Target, the N-terminal domain-containing DjlA co-chaperone from Alphaproteobacteria (possibly a single domain of it): MTIQTPMTEQQVLIHLMLAMAAADEAISDAELSRVERLIDFLPVFENFPPEDLDIVTESFVELMSVEEGLDSLMTLLANTLPDELHETAYALAVEIAAADLTVTPEELHLLDMIRDFLKVDKLAAAAIERGARARFHKLPQ

Starting nanobody: QVQLVESGGGLVQPGRSLRLSCAASGYIFILSRKAWYRQAPGKQRELVASISFRGKTDYADSVKGRFTISRDNGKNTVYLQMNSLKPEDTAVYYCNVVEPDYWGQGTQVTVSS

The site was mainly helical, with a loop at target residues 25 to 27. It combined nonpolar side chains (Ile27, Leu32, Leu53, Phe60, Val61) with acidic ones (Glu25, Asp54, Glu58, Glu62). Numbering is sequential along each chain, not by an antibody scheme. All structures and outcomes were computed, and no binding was measured.

## Trial 1: R54K

Binder Arg54, in CDR2, lay against target Pro50, Leu53 and Asp54, hydrogen bonding to the Pro50 backbone and, through its own backbone, to Asp54. With R54K, the design scored far below the start. The nanobody could no longer be placed reliably. Lysine keeps the charge, so arginine's reach or broad guanidinium group probably mattered.

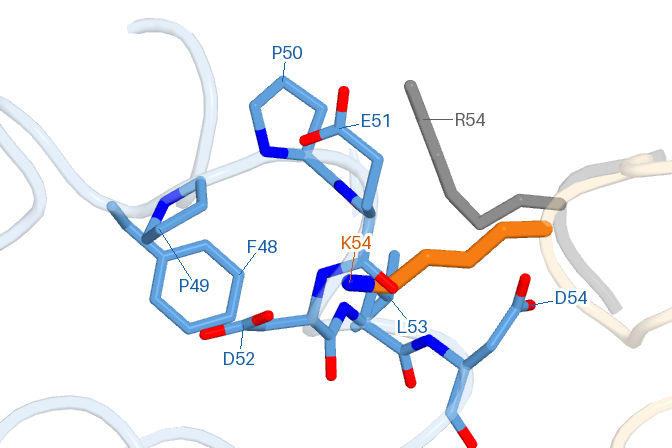
R54K, laid onto the earlier pose near target Pro50, Leu53 and Asp54, with the old side chain gray, the new one orange and target residues blue. Dashes in these pictures mark polar contacts in a single prediction; the text follows the consensus of the predictions, so the two can differ.

## Trial 2: L31F and R33H

In CDR1, Leu31 rested on target Ile27, Thr57, Phe60 and Val61 and made a backbone hydrogen bond to Thr57, while Arg33 grazed Glu58. Together, L31F and R33H were predicted to be very harmful. No dependable pose emerged. Phenylalanine may have been too bulky, or histidine a poor partner for glutamate, but the effects could not be separated.

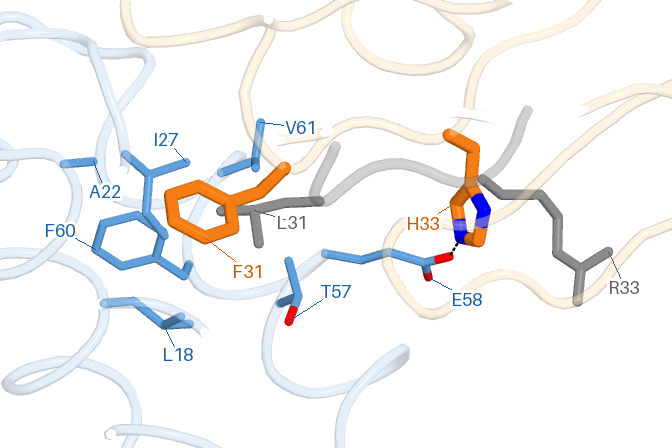
L31F and R33H near target Ile27, Thr57, Glu58, Phe60 and Val61.

## Trial 3: F53W

Binder Phe53 contacted target Leu32, Leu53 and Thr57, and its backbone hydrogen bonded to Asp54. The F53W variant was inferior by the score. Its placement was uncertain, perhaps because the larger ring did not fit.

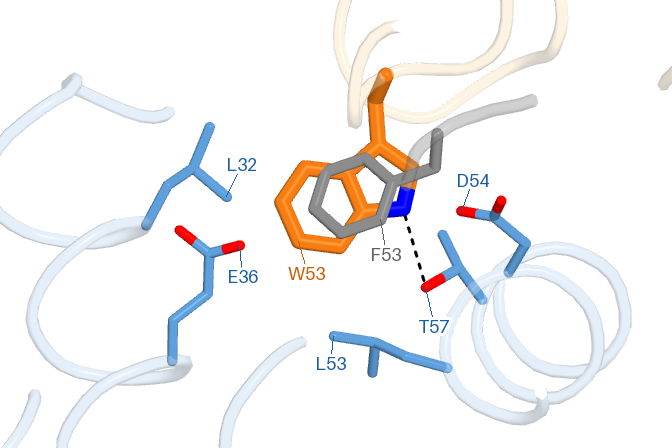
F53W near target Leu32, Leu53 and Thr57.

## Trial 4: E99N

Glu99, in CDR3, sat close to the similarly charged target Glu62. E99N was predicted to bind much more tightly and became the working design. Asn99 only brushed Val61 and Glu62, so the gain probably came from relieving repulsion.

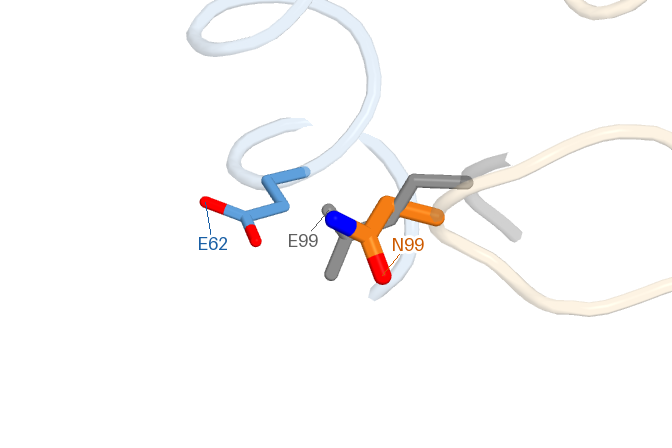
E99N beside target Glu62.

## Trial 5: S32A

Binder Ser32 made glancing contact with target Val61. S32A scored above the working design and was carried forward. Ala32 touched Val61 just as lightly, so the contacts did not explain the gain, although a methyl group may suit a nonpolar neighbor better than a hydroxyl.

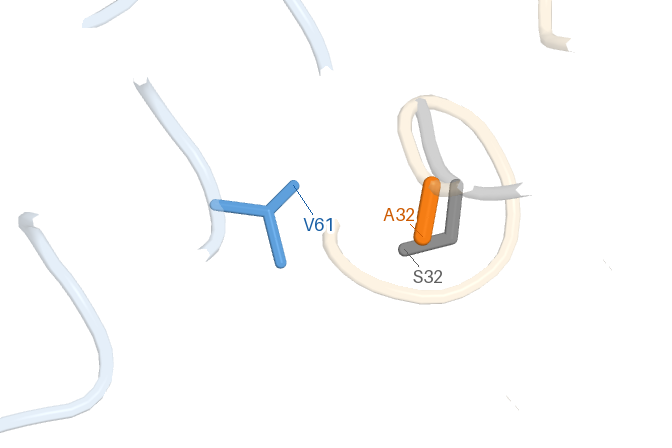
S32A beside target Val61.

## Trial 6: Y27R

Tyr27, in CDR1, spread across target Ala22, Glu25, Ile27 and Phe60. The Y27R variant was expected to be a weaker binder. Arg27 hydrogen bonded to the Ala22 backbone and touched Glu25, but left Ile27 and Phe60. Binder Ile28 and Phe29 gained nonpolar contacts, while Leu31 lost Val61 and Thr57, including the hydrogen bond. Arginine apparently could not replace the ring's broad packing surface.

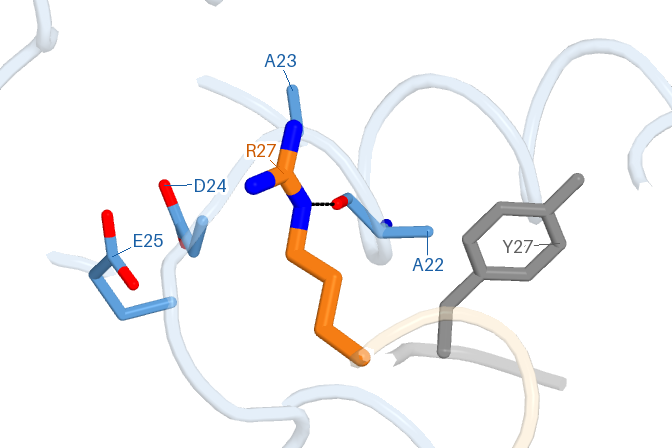
Y27R near target Ala22 and Glu25, with the old binder laid onto the new pose.

## Trial 7: Y27R and D58E

The same substitution of Tyr27 was paired with D58E, at a CDR2 position with no steady target contact. The pair scored below the working design. Arg27 now hydrogen bonded to the backbone of target Ala22, Ala23 and Asp24, while binder Glu58 found no partner. Ile28 and Phe29 again gained contacts, but Leu31 lost target Val61 and Phe53 lost target Leu53. The added hydrogen bonds seemingly did not repay the lost packing.

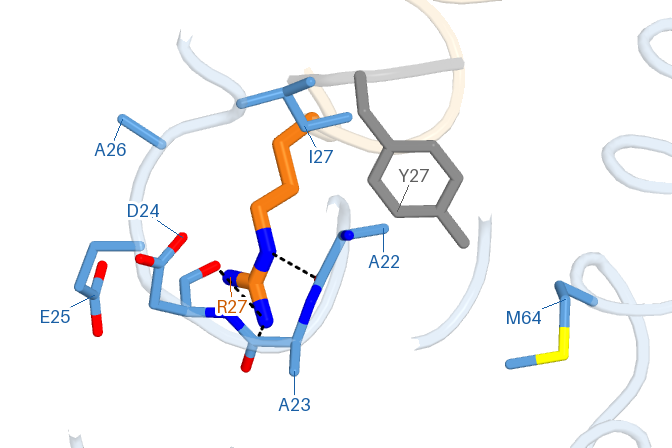
Y27R near target Ala22, Ala23, Asp24 and Glu25.

## Trial 8: S52F

Ser52, in CDR2, touched target Asp54 and hydrogen bonded to it. S52F was far inferior by the score. Phe52 still met Asp54 but could not form the bond, and a salt bridge that binder Arg33 had by then made with target Glu58 disappeared. A bulky nonpolar ring probably suited these acidic neighbors poorly.

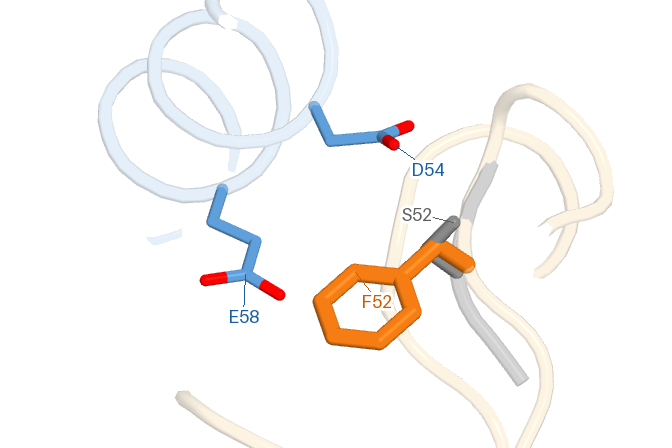
S52F near target Asp54 and Glu58.

## Trial 9: Y27L

Y27L put an aliphatic side chain in place of the binder tyrosine that covered target Ala22, Glu25, Ile27 and Phe60. It was predicted to be harmful. Leu27 retained only Glu25, and binder Leu31 lost Val61. Together with the arginine variants, this suggested that the ring's size and flat shape mattered.

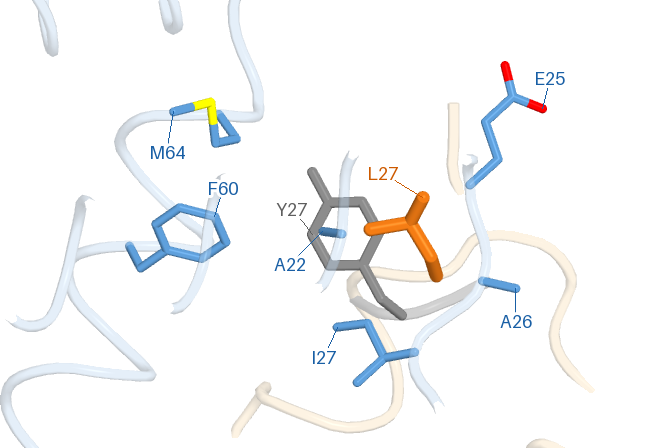
Y27L near target Ala22, Glu25, Ile27 and Phe60.

## Trial 10: K34R and P100L

Binder Lys34 had no steady target contact, whereas Pro100, in CDR3, lay against target Val61 and Ser65. The combination of K34R and P100L was superior by the score and became the working design. Arg34 made no lasting contact either, and Leu100 met Glu62 and Ser65. In CDR1, Ile28 gained target Phe60 and Met64, Tyr27 exchanged Phe60 for Ala26, and Leu31 lost Val61. This repacking may have helped, but neither substitution was tested alone.

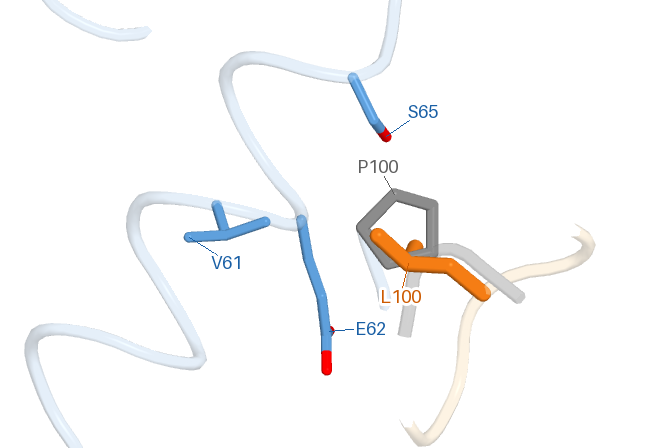
P100L near target Val61, Glu62 and Ser65.

## Trial 11: S52G

S52G removed the binder side chain that hydrogen bonded to target Asp54. The variant was predicted to bind more weakly. Gly52 scarcely reached Asp54. Both glycine and phenylalanine forfeited the bond, which pointed to the serine hydroxyl as the useful feature.

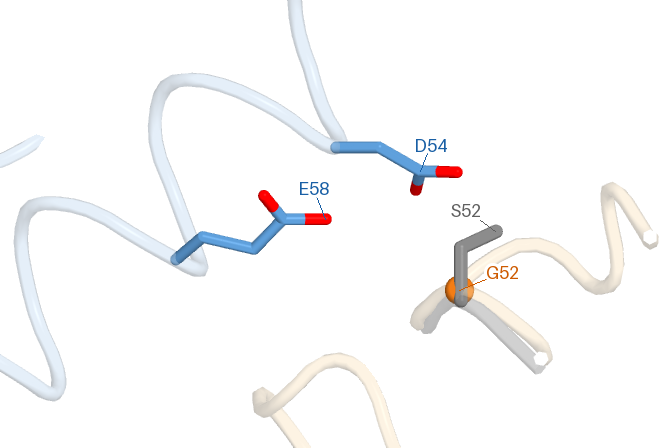
S52G near target Asp54 and Glu58.

## Trial 12: L31T

Binder Leu31 now sat among target Leu18, Ile27, Thr57 and Phe60, still with its backbone bond to Thr57. L31T scored far below the working design. The prediction gave no trustworthy pose. Threonine, shorter and more polar, probably failed to fill this largely hydrophobic patch.

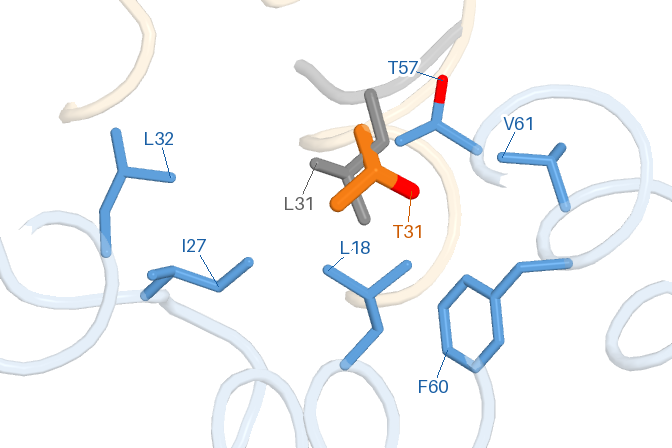
L31T near target Leu18, Ile27, Thr57 and Phe60.

## Trial 13: R33K and L100D

Binder Arg33 formed a salt bridge with target Glu58, and Leu100 leaned on Glu62 and Ser65. With R33K and L100D, the design was expected to be a much weaker binder. Lys33 touched Glu58 without the salt bridge, and Asp100 brought negative charge near Glu62, as Glu99 once had. Either change, or both, could have caused the decline.

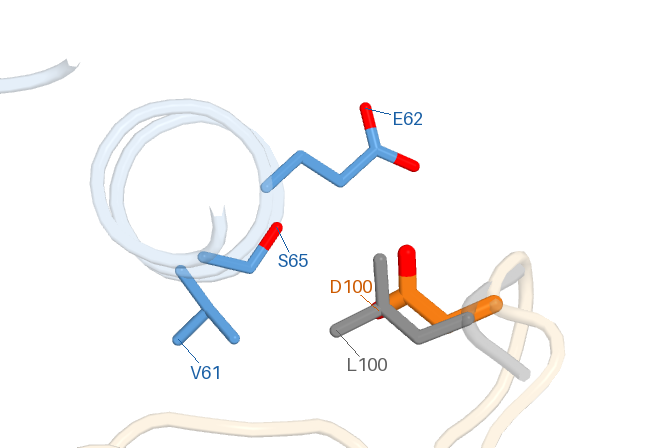
L100D near target Val61, Glu62 and Ser65.

## Trial 14: D58E

Binder Asp58, which had no steady target contact, was now changed alone. D58E was predicted to be harmless, scoring about level with the working design, and was not kept. The glutamate likewise stayed clear of the target, suggesting that Y27R had caused the loss in trial 7.

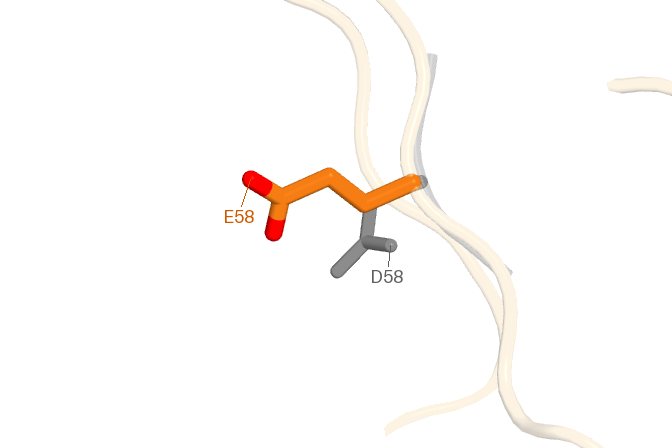
D58E, with no target residue close enough to be drawn.

## Trial 15: L31P

L31P replaced the binder leucine that contacted target Leu18, Ile27, Thr57 and Phe60. It was predicted to be very harmful. As with the other substitutions here, no reliable pose was found. Proline offers less reach and may also have distorted the backbone that bonded to Thr57.

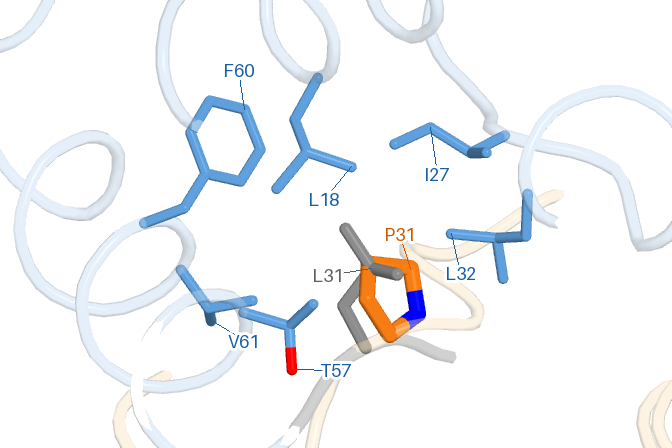
L31P near target Leu18, Ile27, Thr57 and Phe60.

## The final design

The best design came from trial 10 and carried S32A, K34R, E99N and P100L. It scored far above the start, and its interface was predicted with confidence.

Final sequence: QVQLVESGGGLVQPGRSLRLSCAASGYIFILARRAWYRQAPGKQRELVASISFRGKTDYADSVKGRFTISRDNGKNTVYLQMNSLKPEDTAVYYCNVVNLDYWGQGTQVTVSS

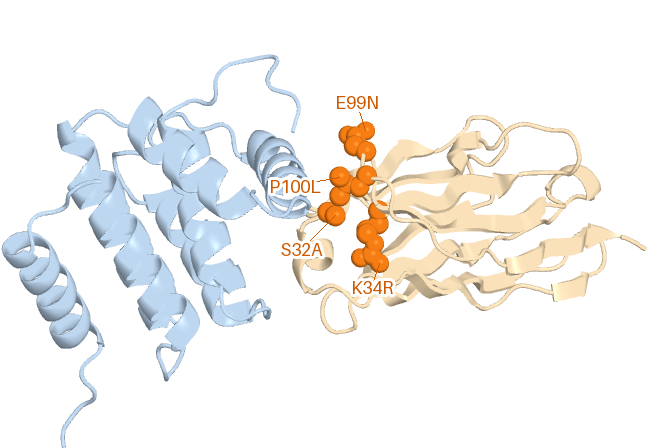
The final complex, with the target pale blue, the binder pale orange and side chains that differ from the start as orange spheres.

The predictions favored a nonpolar CDR1 surface, with binder Leu31 against target Leu18, Ile27, Thr57 and Phe60, Ile28 on Phe60 and Met64, and Phe29 and Ala32 on Val61. At binder position 27, beside the target loop, they preferred tyrosine to arginine or leucine. In CDR2 they favored a small hydrogen bonding side chain at 52 for target Asp54, phenylalanine over tryptophan at 53, and arginine over lysine at 54. Binder Arg33 paired with target Glu58, and Leu100 with Glu62 and Ser65, although neither was tested alone. The predictions argued against replacing Leu31, removing the Ser52 hydroxyl, or placing an acidic residue near target Glu62, at binder position 99 and possibly at 100.